Side-chain swaps in a nanobody against a Caenorhabditis elegans PH domain-containing protein

Target, a PH domain-containing protein from C. elegans (possibly one domain of it): MLTFEFNNKESRFADLGEARDWLEKLEEEIALIMGMQEHCSRPTLTPKESAKNKAVVNYSAATLATLQRKKSEFEIFLKNAEDTLATVSSP

Starting nanobody, numbered sequentially along the chain: EVQLVESGGGLVQTGDSLRLSCAASGSTSRIFSMAWFRQAPGKQRELVARVIFSGITDYADFAKVRFTISRDTAKQTVYLQMSSLRPEDTAVYYCAVLTSGGTYWGQGTQVTVSS

Folding the sequences together gives this model.
């Protein structure tokens, strides 16, 4: 049985369906963080609230950048895995 | 309002291992990431490692080989396994979390590595 390993064995997938499901969940997490950043970028009533929201945006920016970089790497991984499977399964 | 409790720091010798723990408690929203930072005397605080969605990890270059971050989502706890410690790893290690309710930092735990 073929298995697919991503990022030094941080993730193992039994098939490409599992890998694609994982990517979908990653995209959902990215969307949630982006929604939080948008919420925290809105005007606030007090400078204290504004500073708190800016700290959230700043910290979450690093998390988002990491997720977006990993998404790009995972897309390359999926393409390579699809290509490998196509060569094994060619009629 | 999330409270972070760090533990596991201490004085060790070069080549030793240590495991740091950070438990998140209190009224919690969704946690997006948990991370370890460190600050050595006279230096700026720097990322050591973070763990995100489904165990995606991100390590500083100095940490990639010798340190491992892990997460127990049931306990809302993050760990930093540090191996082959060197004197230059001496620092205060801080836990940080990003939640839907904001960012939170621990008070830090001292790690001192002697020759």
């Amino acid at each position: 049985m073929l298995t697919f390993e991503f990022n030094n064995k941080e993730s193992r997938f039994a098939d490409l369906g599992e890998a694609r499901d994982w990517l979908e969940k990653l995209e959902e997490e990215i969307a949630l963080i982006m929604g939080m950043q948008e919420h925290c970028s809105r005007p606030t009533l007090t400078p204290k609230e504004s500073a708190k929201n800016k700290a959230v945006v700043n910290y979450s920016a690093a998390t988002l950048a990491t997720l977006q970089r990993k998404k790009s790497e995972f897309e390359i991984f999926l393409k390579n895995a699809e290509d490998t499977l196509a060569t094994v399964s060619s009629p | 309002e999330v409270q972070l409790v760090e533990s596991g720091g201490g004085l060790v010798q070069t080549g030793d291992s240590l495991r740091l723990s950070c438990a998140a408690s209190g009224s919690t929203s969704r946690i997006f990431s948990m991370a370890w930072f460190r600050q050595a005397p006279g230096k700026q605080r720097e990322l050591v490692a973070r763990v995100i969605f489904s165990g995606i990890t991100d390590y500083a270059d100095f940490a990639k080989v010798r340190f491992t971050i892990s997460r127990d989502t049931a306990k809302q706890t993050v760990y930093l396994q540090m191996s082959s410690l060197r004197p230059e790893d001496t620092a205060v290690y801080y836990c940080a979390v990003l939640t839907s309710g904001g960012t939170y930092w621990g008070q830090g735990t001292q790690v001192t590595v002697s020759s």

All structures and outcomes here are computed predictions, not measurements.

Round 1. If F53L is tested, it should come out far behind the running best, here the starting design. In the binder's CDR2, Phe53 rests against the target's Trp22, Lys25, Leu26 and Glu29. With leucine, no reliable binding pose emerges. The smaller side chain may cover this patch too poorly in the loop as it stands, and the swap is dropped.

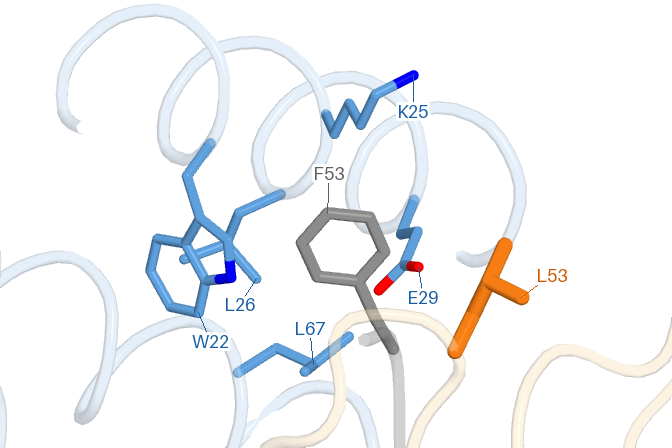
F53L, with the old side chain in gray, the new one in orange, and target Trp22, Lys25, Leu26, Glu29 and Leu67 in blue. In every panel, a dashed line is a polar contact in that particular model; a bond that most other predictions lack is treated as absent in the text.

Round 2. G55D is predicted to render the binder more potent at binding the target. This CDR2 position only grazes target Glu10, whether it holds glycine or aspartate, so the contacts do not explain the gain. Asp55 joins the running best.

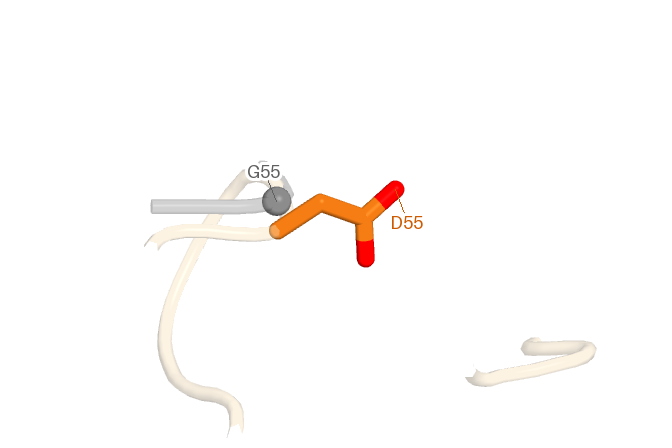
G55D, with no target residue near enough to be drawn.

Round 3. Against the target, the variant with R30V and F53L is modelled to perform far worse than the running best. The binder's Arg30, in CDR1, forms a salt bridge with target Glu29 and leans on Leu32, beside the patch that binder Phe53 covers. Valine cannot keep that charge pair, and the variant has no dependable pose. Since F53L already does poorly alone, the cost of R30V is unclear. Neither swap is kept.

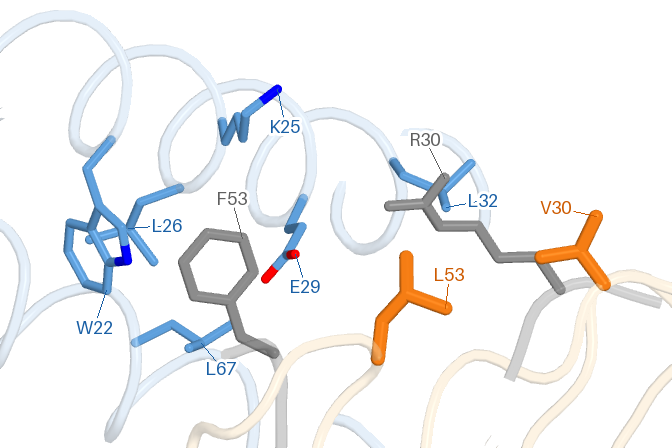
F53L and R30V near target Trp22, Leu26, Glu29 and Leu32.

Round 4. If F32M, S54K and T103W are tested together, they should finish far behind the running best. Beforehand, Phe32 in CDR1 covers target Glu29, Leu32, Ile33 and Met36, Ser54 in CDR2 hydrogen-bonds to target Trp22, and Thr103 in CDR3 meets target Val56 and Tyr59. The variant cannot be placed with confidence. The lost ring or the added bulk could be responsible, and the whole set is discarded.

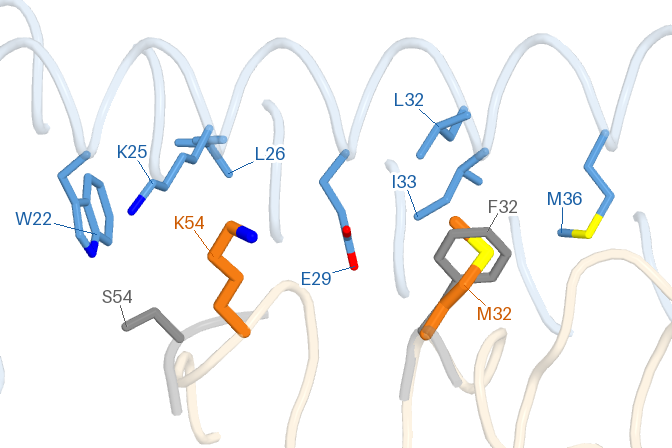
F32M and S54K laid onto the earlier design's pose, near target Trp22, Glu29, Leu32, Ile33 and Met36.

Round 5. Together, F53L, S54G and T103L are expected to make the binder more potent. Binder Leu53 keeps target Leu26 and Glu29 but gives up Trp22 and Lys25. Binder Gly54 loses the serine's hydrogen bond to target Trp22, and binder Leu103 holds target Tyr59 without Val56. These thinner contacts do not account for the gain. Glycine may let the loop accommodate Leu53, or Leu103 may suit the tyrosine ring better than polar threonine does. All three swaps carry forward.

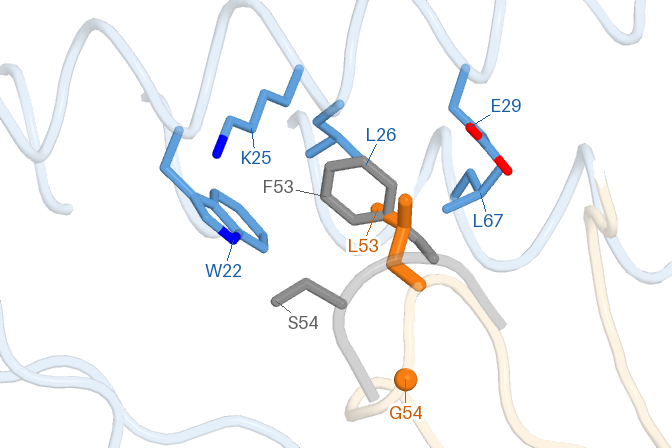
F53L and S54G beside target Trp22, Lys25, Leu26 and Glu29.

Round 6. The variant with R30I and F32M is predicted to perform far worse against the target than the running best. In CDR1, Ile30 forfeits the salt bridge to target Glu29 and only brushes Leu32, while Met32 retains target Leu32, Ile33 and Met36 but not Glu29. Hydrogen bonds from binder Ser33 to target Thr63 and from binder Asp58 to target Thr66 also vanish, as does the contact of binder Leu53 with target Leu26. This suggests a wider shift in how the binder sits, and both swaps are dropped.

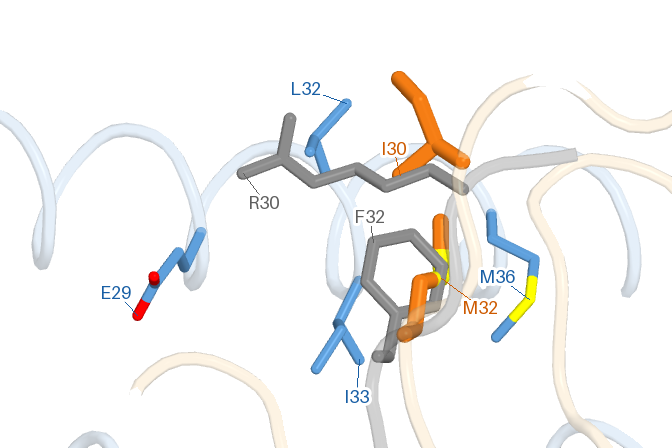
F32M and R30I facing target Glu29, Leu32, Ile33 and Met36.

Round 7. If L53M and D58E are tested as a pair, they should come out ahead of the running best. In CDR2, Met53 adds target Lys25 and Leu67 to the leucine's contacts, plausibly through its longer, flexible chain. Binder Glu58 preserves the aspartate's hydrogen bond to target Thr66 and salt bridge to Arg69, and binder Leu98 gains contact with target Thr63. Both swaps are kept, though neither can be credited alone.

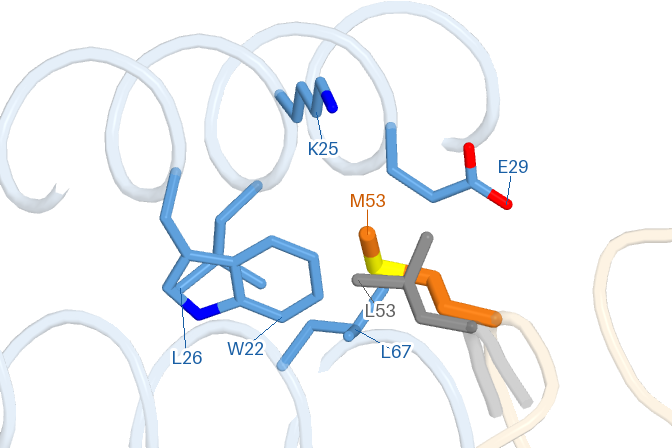
L53M among target Trp22, Lys25, Leu26, Glu29 and Leu67.

Round 8. M34E, M53L, L98E and S100L together raise the binder's predicted potency. In CDR3, Glu98 keeps the leucine's contacts with target Tyr59, Ser60 and Thr63, leaves Met36, and adds a hydrogen bond to Thr63. Binder Leu100 skims target Leu32 and Met36, binder Leu53 retains only target Glu29 and Leu67, and CDR1 position 34 makes no stable contact either way.

Elsewhere, binder Asp55 gains salt bridges to target Lys9 and Lys70, and binder Ile56 reaches target Asn7. CDR1 loosens, with Arg30 leaving target Leu32, Phe32 leaving target Glu29, and Ser33 losing its bond to target Thr63. The new polar pairings may outweigh those losses, but no single swap is isolated. All four enter the running best.

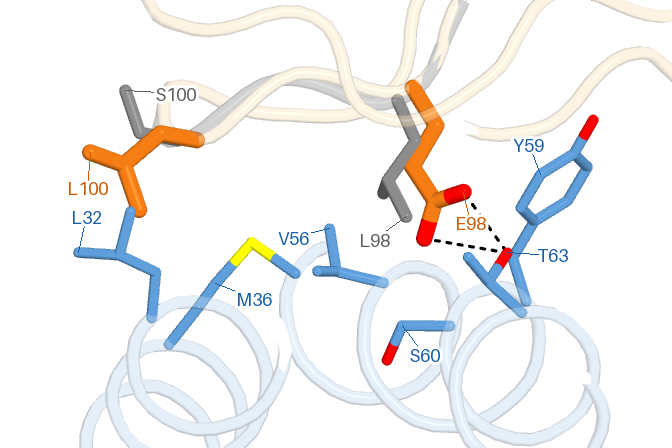
L98E and S100L near target Leu32, Met36, Tyr59, Ser60 and Thr63.

Round 9. Against the target, the variant with G54Q and L103F is computed to fare far worse than the running best. Binder position 54 stays at the fringe of target Lys9, and binder Phe103 meets target Tyr59 as leucine does. However, Ala96 in CDR3 loses that tyrosine. The larger ring may crowd the site, or CDR2 may miss the flexibility of glycine. Neither swap stays.

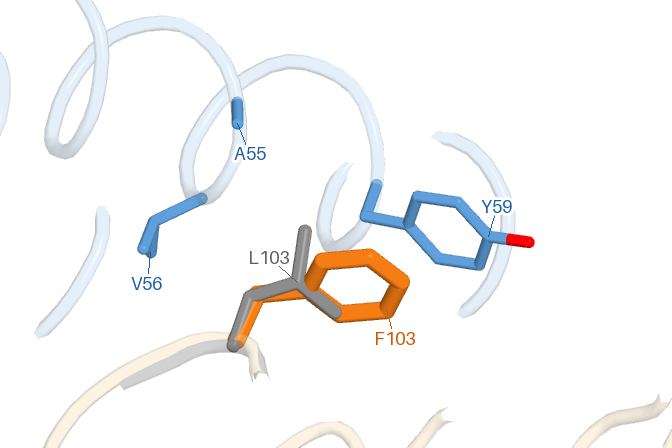
L103F beside target Ala55, Val56 and Tyr59.

Round 10. If T57D is tested, it should come out about level with the running best. This CDR2 residue hydrogen-bonds to target Asn7 through the backbone in both versions, which probably explains why the side chain matters little here. The binder keeps Thr57.

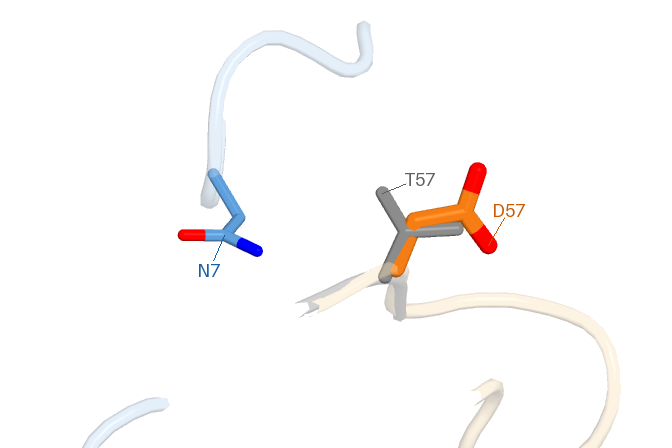
T57D next to target Asn7.

Round 11. S33E with T57E is predicted to render the binder far less potent. Ser33 in CDR1 lightly touches target Tyr59 and Thr63, while binder Thr57 makes the backbone bond to target Asn7. No trustworthy pose is found for the variant. Because position 57 tolerates aspartate, a long, charged side chain at binder position 33 is the likelier problem, although it is not tried alone. Both swaps are dropped.

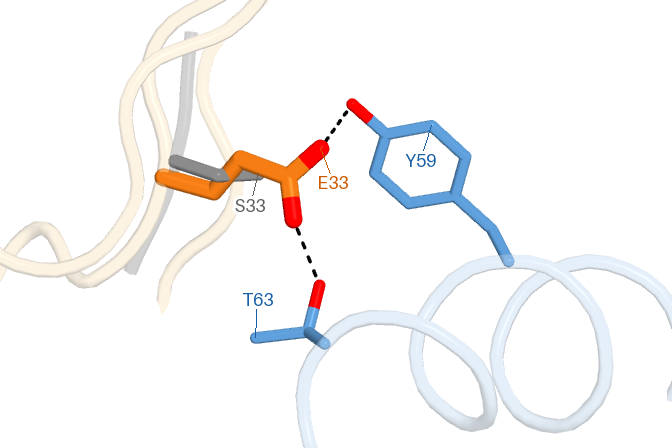
S33E near target Tyr59 and Thr63.

Round 12. The variant with A35T, I52L, D55I and A96S is expected to perform far worse than the running best. Binder Ile52 nestles among target Thr63, Thr66 and Leu67, and binder Asp55 pairs with target Lys9 and Lys70. Binder Ala96 touches target Tyr59, with Ala35 of CDR1 just within reach. The swaps remove a charge, alter branching and put hydroxyls near the tyrosine, but without a credible pose the cause stays open. None is kept.

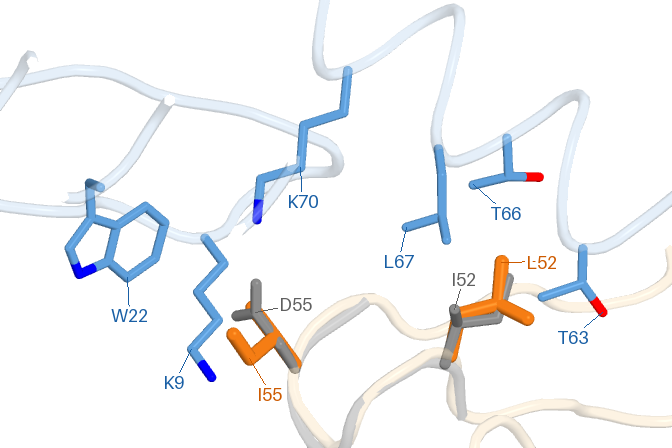
I52L and D55I laid onto the earlier design's pose, near target Lys9, Thr63, Thr66, Leu67 and Lys70.

Round 13. If I56T, E98D and L100Q are tested together, they should fall far behind the running best. In CDR2, Thr56 keeps target Phe6 and Lys70, even hydrogen-bonding to the lysine, but loses the isoleucine's contacts with Asn7 and Thr66. Binder Asp98 holds target Tyr59 yet seems too short for Ser60 and Thr63. Binder Gln100 only grazes target Met36, and binder Arg30 regains target Leu32. Reduced reach at positions 56 and 98 is a plausible cause, and the running best stands.

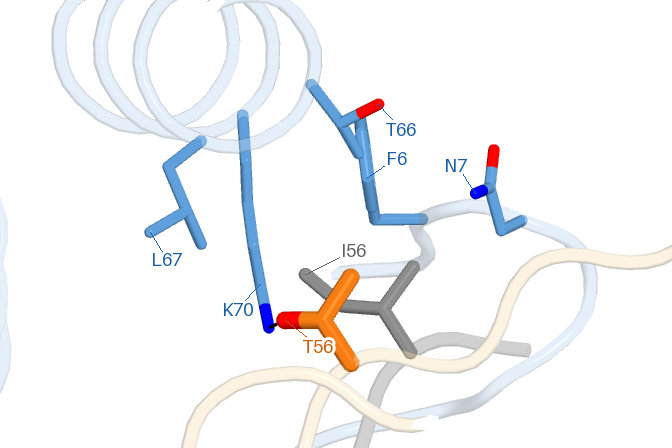
I56T among target Phe6, Asn7, Thr66, Leu67 and Lys70.

Round 14. E58Y with L100V leaves the binder far less potent in the prediction. Binder Glu58 lies against target Thr66 and hydrogen-bonds to it, whereas binder Leu100 has only glancing contact with target Leu32 and Met36. The variant finds no convincing placement. Trading an acid for a bulky ring near target Arg69 seems the more disruptive change, though the pair cannot be separated. Both are discarded.

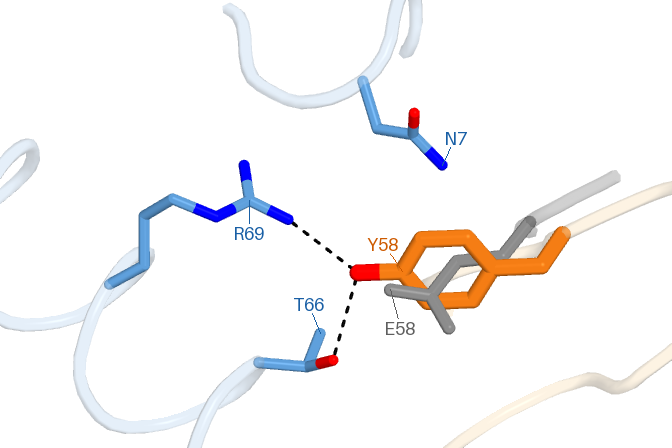
E58Y near target Asn7, Thr66 and Arg69.

Round 15. Against the target, the variant with R30K, F32Y, R50S and L103D is modelled to do far worse than the running best. Beforehand, binder Arg30 pairs with target Glu29, and binder Phe32 covers target Leu32, Ile33 and Met36. Arg50 in CDR2 skirts target Tyr59 and Ala62, and binder Leu103 sits against that tyrosine. The variant's pose is unresolved. Polar groups at the hydrophobic contacts of positions 32 and 103 may be to blame, and nothing carries forward.

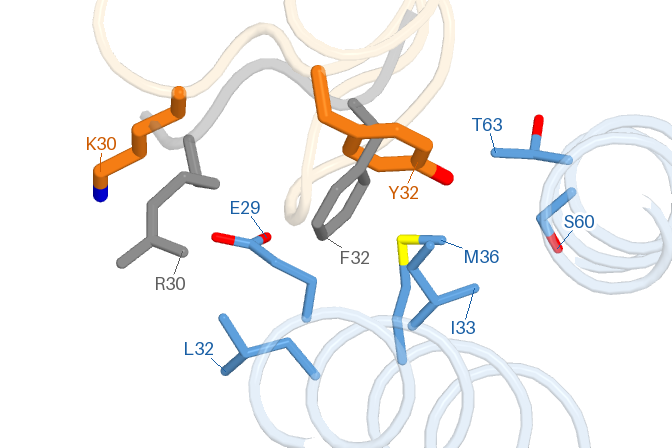
F32Y and R30K laid onto the earlier design's pose, near target Glu29, Leu32, Ile33 and Met36.

Round 16. If F32Y, D55V and E98L are tested together, they should come out far behind the running best. Binder Tyr32 keeps only target Ile33, and binder Val55 trades the lysine salt bridges for contact with target Phe6. Binder Leu98 recovers target Met36 but cannot hydrogen-bond to Thr63. Binder Ala96 and Trp105 leave target Tyr59, and binder Ile56 leaves target Thr66. Gains such as a salt bridge from binder Glu58 to target Arg69 apparently do not compensate, and the swaps are dropped.

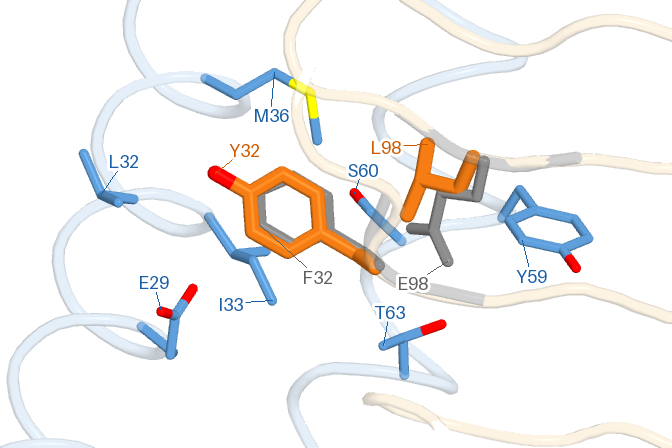
E98L and F32Y near target Leu32, Ile33, Met36, Tyr59 and Thr63.

The overall best is the round 8 design, which is predicted to be far better than the start. It carries M34E, F53L, S54G, G55D, D58E, L98E, S100L and T103L.

Final sequence: EVQLVESGGGLVQTGDSLRLSCAASGSTSRIFSEAWFRQAPGKQRELVARVILGDITEYADFAKVRFTISRDTAKQTVYLQMSSLRPEDTAVYYCAVETLGGLYWGQGTQVTVSS

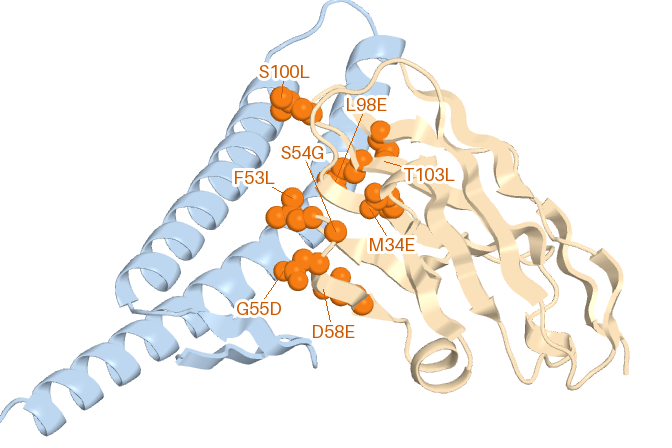
The final complex, with the target in pale blue, the binder in pale orange, and side chains that differ from the start as orange spheres.

The predictions favor hydrophobic coverage of the target's helices, supported by matched polar groups. Binder Phe37, Ala96, Leu103 and Trp105 surround target Tyr59, and binder Phe32 covers target Leu32, Ile33 and Met36. In CDR2, aliphatic Ile52 and Leu53 meet target Leu67, while Ile56 spans target Phe6, Asn7, Thr66 and Lys70. The favored binder has a positive Arg30 for target Glu29, an acidic Asp55 for target Lys9 and Lys70, and glutamates at 58 and 98 to hydrogen-bond with target Thr66 and Thr63, respectively.

The predictions disfavor F53L alone, although leucine serves in designs that also carry Gly54 and Leu103. The other cautions come from combined swaps and are less certain. In the binder, they argue against replacing Arg30 or Phe32, removing the charge at 55, shortening 56 or 98, placing long side chains at 33 or 54, putting a ring at 58, and making 103 aromatic or acidic.